# Designing a minibinder against an arginine-rich face of a DUF4158 protein

An arginine on one of the target's helices is the landmark of this site, with a tyrosine a turn away and more basic residues around it. The target is a DUF4158 domain-containing protein from Actinomycetota, and the binder is an 88-residue helical miniprotein. All structures and binding effects here are computed, not measured, and may be mistaken.

Target sequence: MIACWTLIEADWTLLGNKTGPRRLGFALSLKFFELEARFPRHAGEIPQAAVEYVASQVKADAGMLASYRFSGRTFEYHRAQIRRASGFRERPLCSTLAN

Starting binder: MPSNLELYKQALAQGGNPADIEKLIDVYMENIGGKDPEELARTTVRRLVRDTGKSPAEIAALLEELKDDDEFDDPEFFNDLYKALEAL

That arginine is Arg73, and the tyrosine is Tyr77. Each step modifies the running best, initially the starting binder, and is compared with it. Substitutions always refer to the binder.

## Step 1: M29Y/E38W

Our model suggests that M29Y/E38W severely hinders recognition of the target. Binder Met29 packs against target Arg73, Glu76 and Tyr77, while Glu38 forms a salt bridge with target Arg84. With aromatic rings at both positions, no reliable complex emerges. Crowding or lost charge pairing could be responsible.

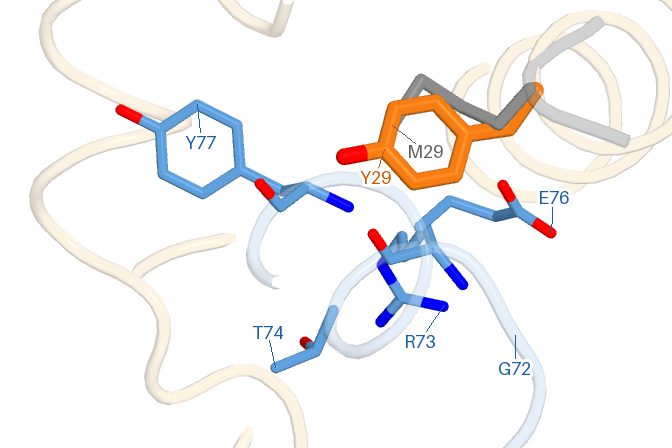
M29Y overlaid on the earlier pose near target Arg73, Glu76 and Tyr77, with the old side chain gray, the new one orange and target residues blue. Each close-up shows one of several predicted models, with close polar atoms joined by dashes; the text counts only contacts that most of the models share.

## Step 2: I32Y/E38A/L63F/P75L

With I32Y/E38A/L63F/P75L, the binder's predicted hold loosens sharply. Binder Ile32 and Leu63 make no lasting target contact, and Pro75 only grazes target Arg22. Alanine cannot keep the bridge to target Arg84, but the variant's placement is too uncertain to single out that loss.

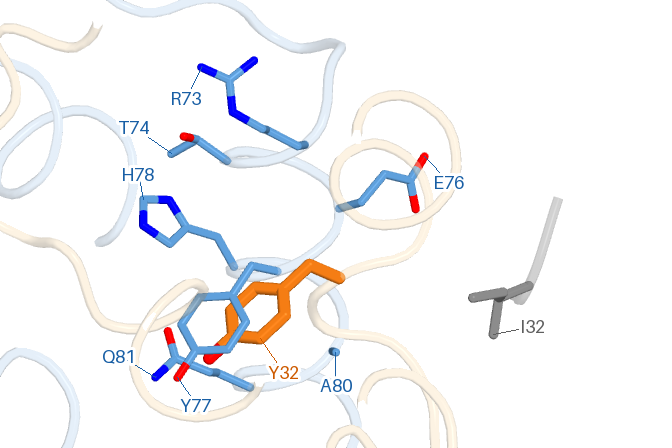
I32Y overlaid on the earlier pose near target Glu76, Tyr77 and Ala80.

## Step 3: P37W/D73W

P37W/D73W is likely very detrimental to binding. Binder Pro37 nestles against target Tyr77, Ala80, Gln81 and Arg84, and Asp73 makes polar contacts with target Arg22, Arg73 and Thr74. Tryptophan may be too bulky for either spot, and the variant finds no convincing pose.

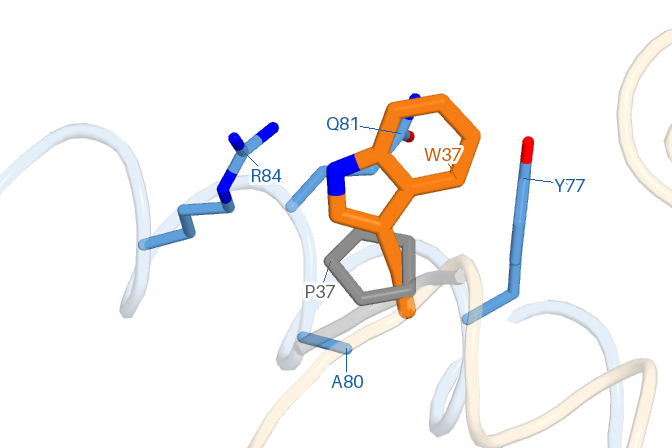
P37W beside target Tyr77, Ala80, Gln81 and Arg84.

## Step 4: E38D/E71I/D73Y/F77N

For the E38D/E71I/D73Y/F77N variant, binding probably deteriorates greatly, leaving no trustworthy complex. It shortens the acid facing target Arg84, removes acids from the loop beside target Arg22 and Arg73, and replaces the ring lying against target Arg73 and Tyr77. Both charge pairing and packing may suffer.

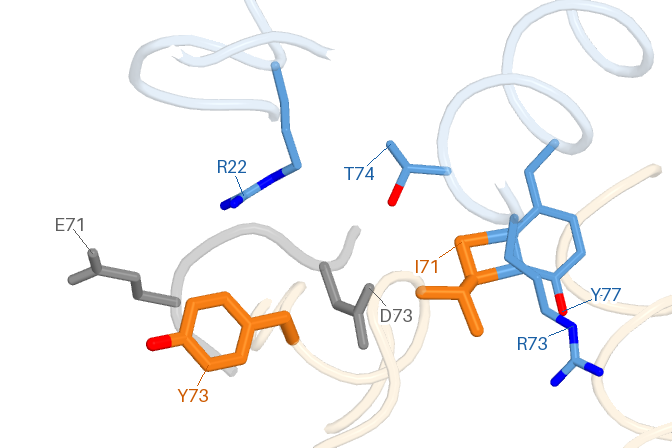
D73Y and E71I near target Arg22, Arg73, Thr74 and Tyr77.

## Step 5: E22K/K35R/E38P

E22K/K35R/E38P produces much looser predicted binding, with no dependable pose. Binder Glu22 pairs with target Arg73, which lysine would be expected to repel. Proline cannot maintain the bridge to target Arg84, while binder Lys35 only brushes target Ala80 to begin with.

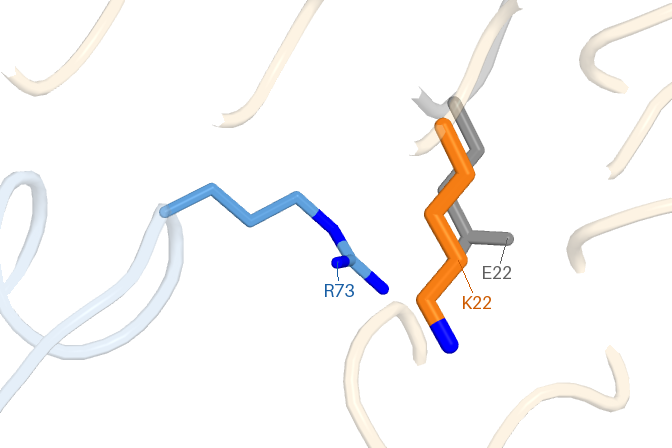
E22K beside target Arg73.

## Step 6: D70S/E71Q/D73E/E76A

Against the running best, D70S/E71Q/D73E/E76A loses heavily on predicted affinity and cannot be placed reliably. Binder Glu76 bridges to target Lys18 and hydrogen-bonds to Gln81, neither of which an alanine side chain can do. The neighboring loop also sheds negative charge, plausibly a handicap against this basic surface.

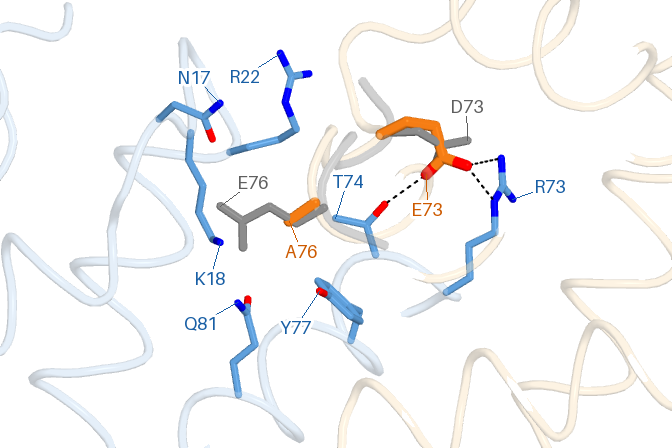
D73E and E76A near target Lys18, Arg22, Arg73 and Gln81.

## Step 7: M29V/L40K/D70E/D80M

Our model suggests that M29V/L40K/D70E/D80M strongly hinders recognition, with no clear pose. Valine lacks methionine's reach toward target Arg73 and Tyr77, Lys40 adds positive charge at the interface edge, and Met80 gives up the aspartate that hydrogen-bonds to target Tyr77. Any of these might contribute. The starting binder remains the running best.

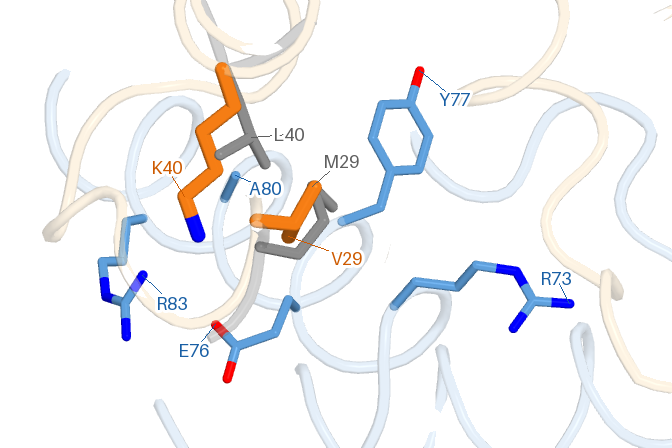
M29V and L40K overlaid on the earlier pose near target Arg73, Tyr77 and Ala80.

## Step 8: I32P/R50E

With I32P/R50E, the predicted hold tightens, and both substitutions carry forward. Neither original residue steadily contacts the target. Pro32 now just brushes target Glu76, and Glu50 stays clear. Elsewhere, binder Phe72 packs against target Arg73, while binder Asp73 trades its bonds to target Arg73 and Thr74 for a salt bridge with Arg22.

Direct contacts hardly explain the gain. Proline may stiffen its loop, or a more negative binder may suit the positive site.

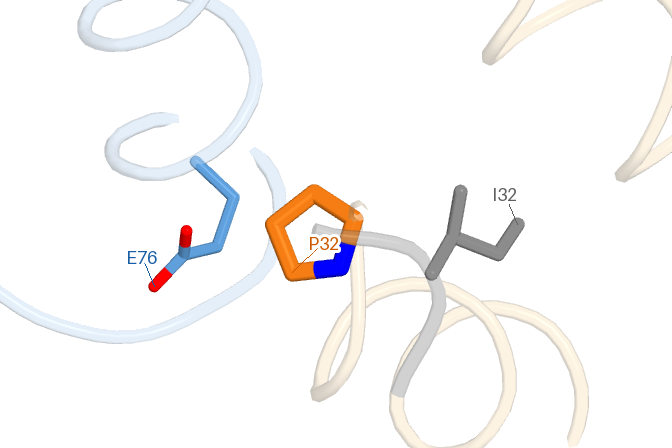
I32P beside target Glu76.

## Step 9: E22D/E38W/F77Y

E22D/E38W/F77Y is likely detrimental to binding and is set aside. Binder Asp22 keeps the salt bridge to target Arg73 but loses the glutamate's packing. The new tyrosine lies against target Tyr77 as phenylalanine did. Trp38 makes no lasting contact, so the missing bridge to target Arg84 is one plausible cost.

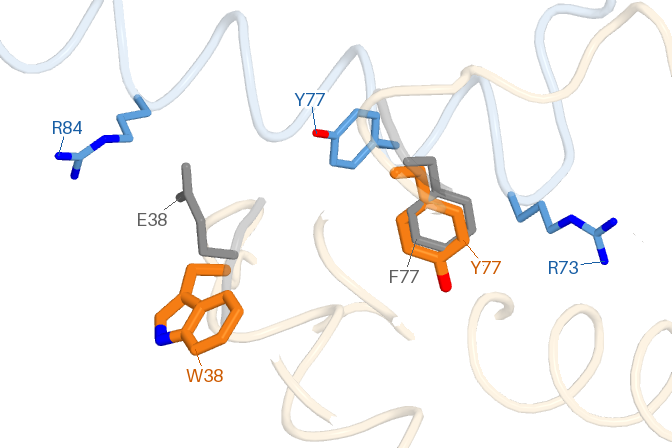
F77Y and E38W with target Arg73, Tyr77 and Arg84.

## Step 10: E71D/F77L/N79D

For E71D/F77L/N79D, binding probably improves, making this the running best. Binder Leu77 packs against both target Arg73 and Tyr77, where the phenylalanine had been reaching only Tyr77. Asp71 makes a backbone hydrogen bond to target Arg22, whereas the glutamate merely skimmed Arg73 and Thr74. Asp79 adds charge without steady contact.

Binder Asp73 also returns to target Arg73 and Thr74, and binder Asp26 gains a hydrogen bond to that arginine's backbone. Leucine may fit better here, though its effect is not isolated.

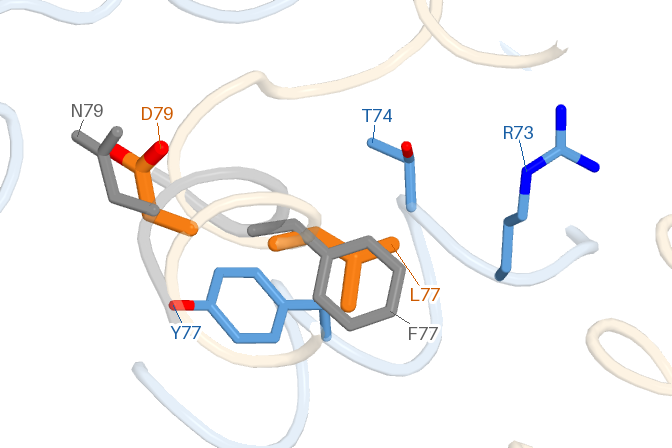
F77L and N79D with target Arg73, Thr74 and Tyr77.

## Step 11: D71E/P75W

D71E/P75W produces far looser predicted binding. Binder Glu71 swaps the backbone bond to target Arg22 for a salt bridge with Arg69, and Trp75 loses proline's light touch on Arg22. Binder Asp73 lets go of target Arg73 and Thr74, and Asp74 loses its bridge to target Lys18. The acidic loop seems to shift, at a cost the new bridge does not repay.

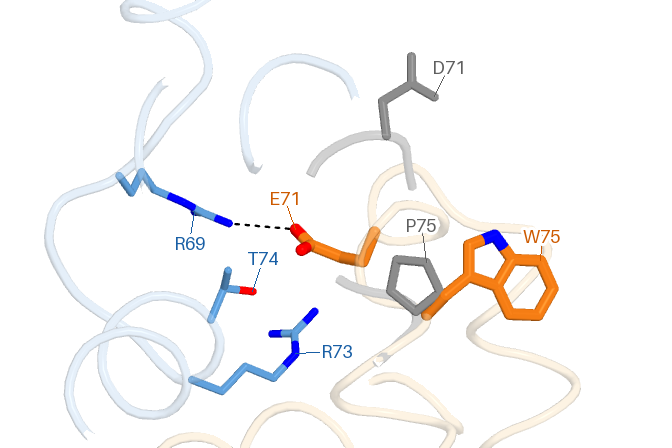
D71E and P75W near target Arg69, Arg73 and Thr74, with the old binder overlaid on the new pose.

## Step 12: P37W/E38D/P75I

Against the running best, P37W/E38D/P75I loses badly on computed affinity and has no credible pose. Tryptophan again replaces the compact proline against target Tyr77 and Ala80, and the shorter Asp38 may fall short of target Arg84. Losing binder Pro75 could also unsettle the start of helix 5.

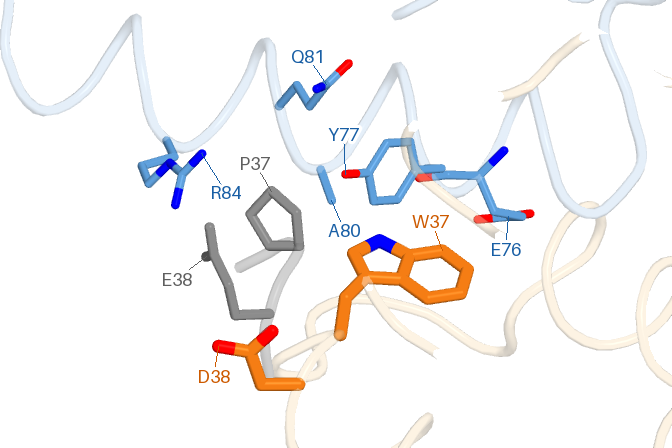
P37W and E38D overlaid on the earlier pose near target Tyr77, Ala80 and Arg84.

## Step 13: D26S/E30I

Our model suggests that D26S/E30I greatly hinders recognition, leaving the pose unresolved. Binder Asp26 holds target Arg73 by both a salt bridge and a hydrogen bond to its backbone, whereas Glu30 only skims target Glu76. The uncharged serine is therefore the likelier culprit, though both substitutions remove an acid.

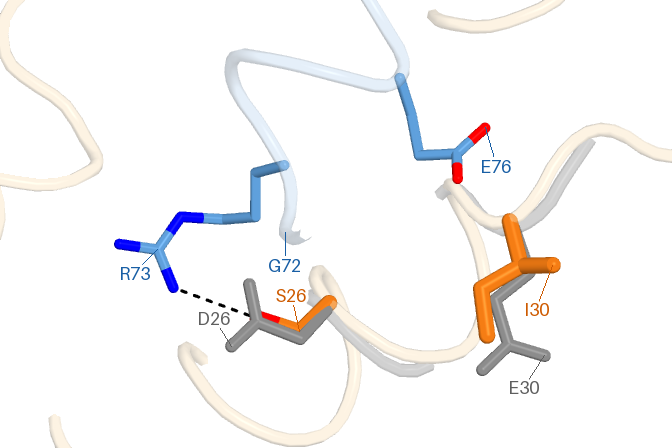
D26S and E30I near target Gly72, Arg73 and Glu76.

## Step 14: E38R/E76D/L77H

With E38R/E76D/L77H, the predicted hold loosens drastically, and no reliable complex forms. Binder Arg38 would face the like charge of target Arg84, and Asp76 has less reach toward target Lys18 and Gln81. His77 puts a polar ring where leucine packed against target Arg73 and Tyr77.

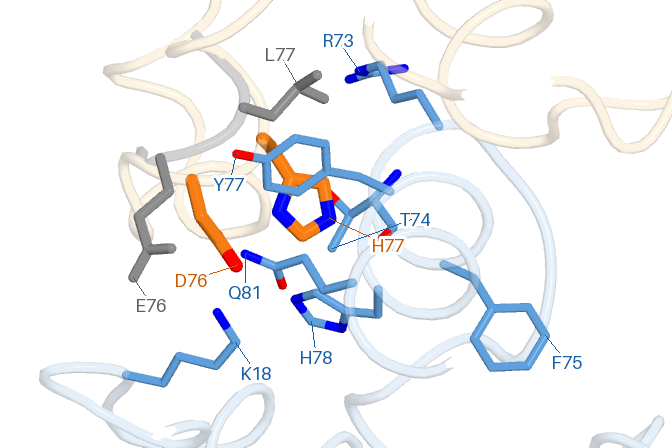
E76D and L77H overlaid on the earlier pose near target Lys18, Arg73, Tyr77 and Gln81.

## Step 15: L7R/A19K/D69S/D80E

L7R/A19K/D69S/D80E is likely beneficial for binding and becomes the running best. Binder positions 7, 19 and 69 have no steady target contact before or after. Glu80 still packs against target Tyr77 but lacks the aspartate's hydrogen bond. Binder Glu76 loses its backbone bond to that tyrosine, while Leu66 gains packing against target Arg73.

These contacts leave the gain largely unexplained. The binder also becomes less negative, so net charge alone cannot be the rule.

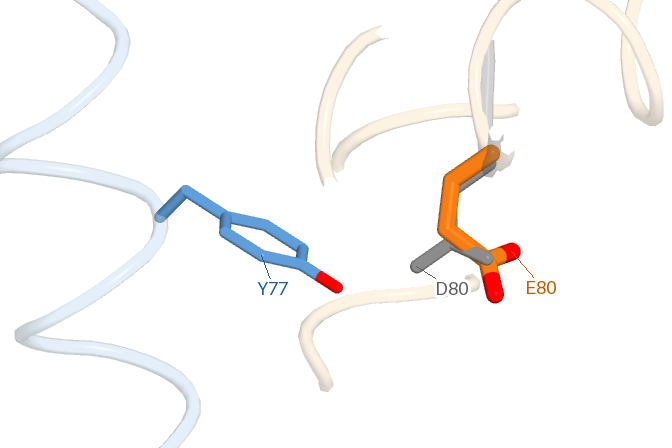
D80E beside target Tyr77.

## Step 16: D70G/E76K

For D70G/E76K, binding probably deteriorates severely, with no settled pose. In the running best, binder Asp70 bridges to target Arg69 and Arg73, and binder Glu76 to target Lys18. Glycine removes the first acid and lysine reverses the second, presumably turning attraction into repulsion.

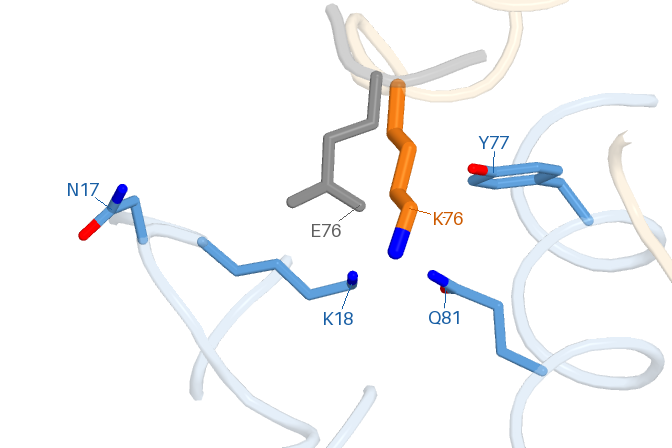
E76K overlaid on the earlier pose near target Asn17, Lys18, Tyr77 and Gln81.

## Step 17: E22A/E38M

E22A/E38M produces much looser modelled binding. Binder Ala22 has only a backbone hydrogen bond to target Arg73 in place of the salt bridge and packing, and Met38 loses touch with target Arg84. Binder Asp70 and Leu66 also disengage. A new bridge from binder Asp74 to target Arg22 apparently cannot compensate.

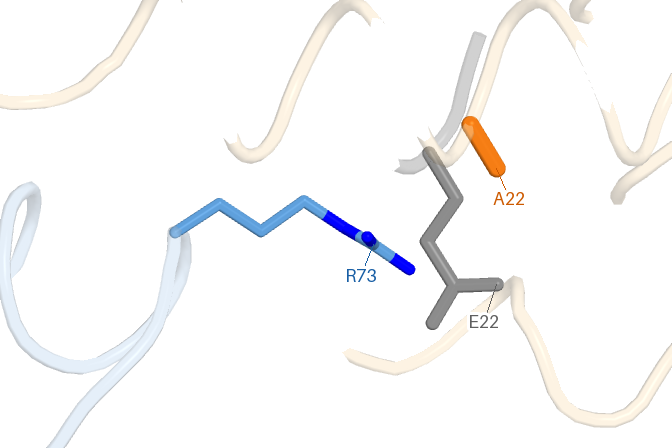
E22A beside target Arg73.

## What this target wants from a binder

The overall best comes from step 15. It carries L7R/A19K/I32P/R50E/D69S/E71D/F77L/N79D/D80E and is predicted to bind far better than the starting binder, with a confidently modelled interface.

Final binder: MPSNLERYKQALAQGGNPKDIEKLIDVYMENPGGKDPEELARTTVRRLVEDTGKSPAEIAALLEELKDSDDFDDPELFDELYKALEAL

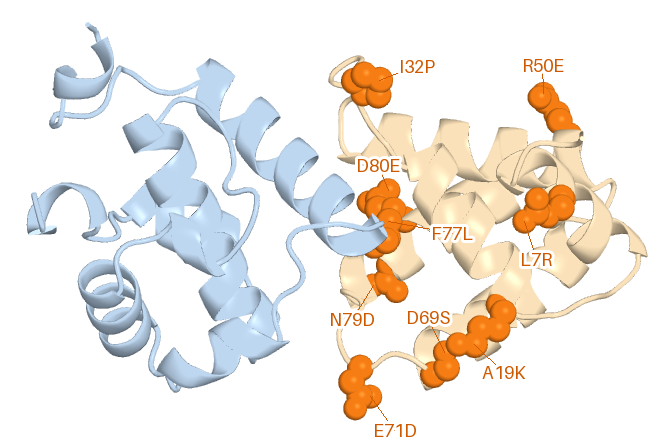
The final complex, with the target pale blue, the binder pale orange and side chains that differ from the start as orange spheres.

The predictions favor surrounding target Arg73 with acids at binder positions 22, 26, 70 and 73, and with nonpolar Ile25, Met29, Leu66 and Leu77 packed along it. Target Tyr77 is covered by binder Met29, Leu77, Glu80 and the compact Pro37.

At the edges, they favor binder Glu38 against target Arg84, and Asp74 and Glu76 against target Lys18. The binder loop meets target Arg22 through backbone hydrogen bonds from Asp71 and Phe72, and packing by Phe72.

They disfavor neutralizing or reversing the salt-bridging acids, putting tryptophan at position 37, and replacing Pro75. Every variant that changes Glu38 fares worse, even with aspartate. Because substitutions always come in groups, these preferences remain inferences about individual positions.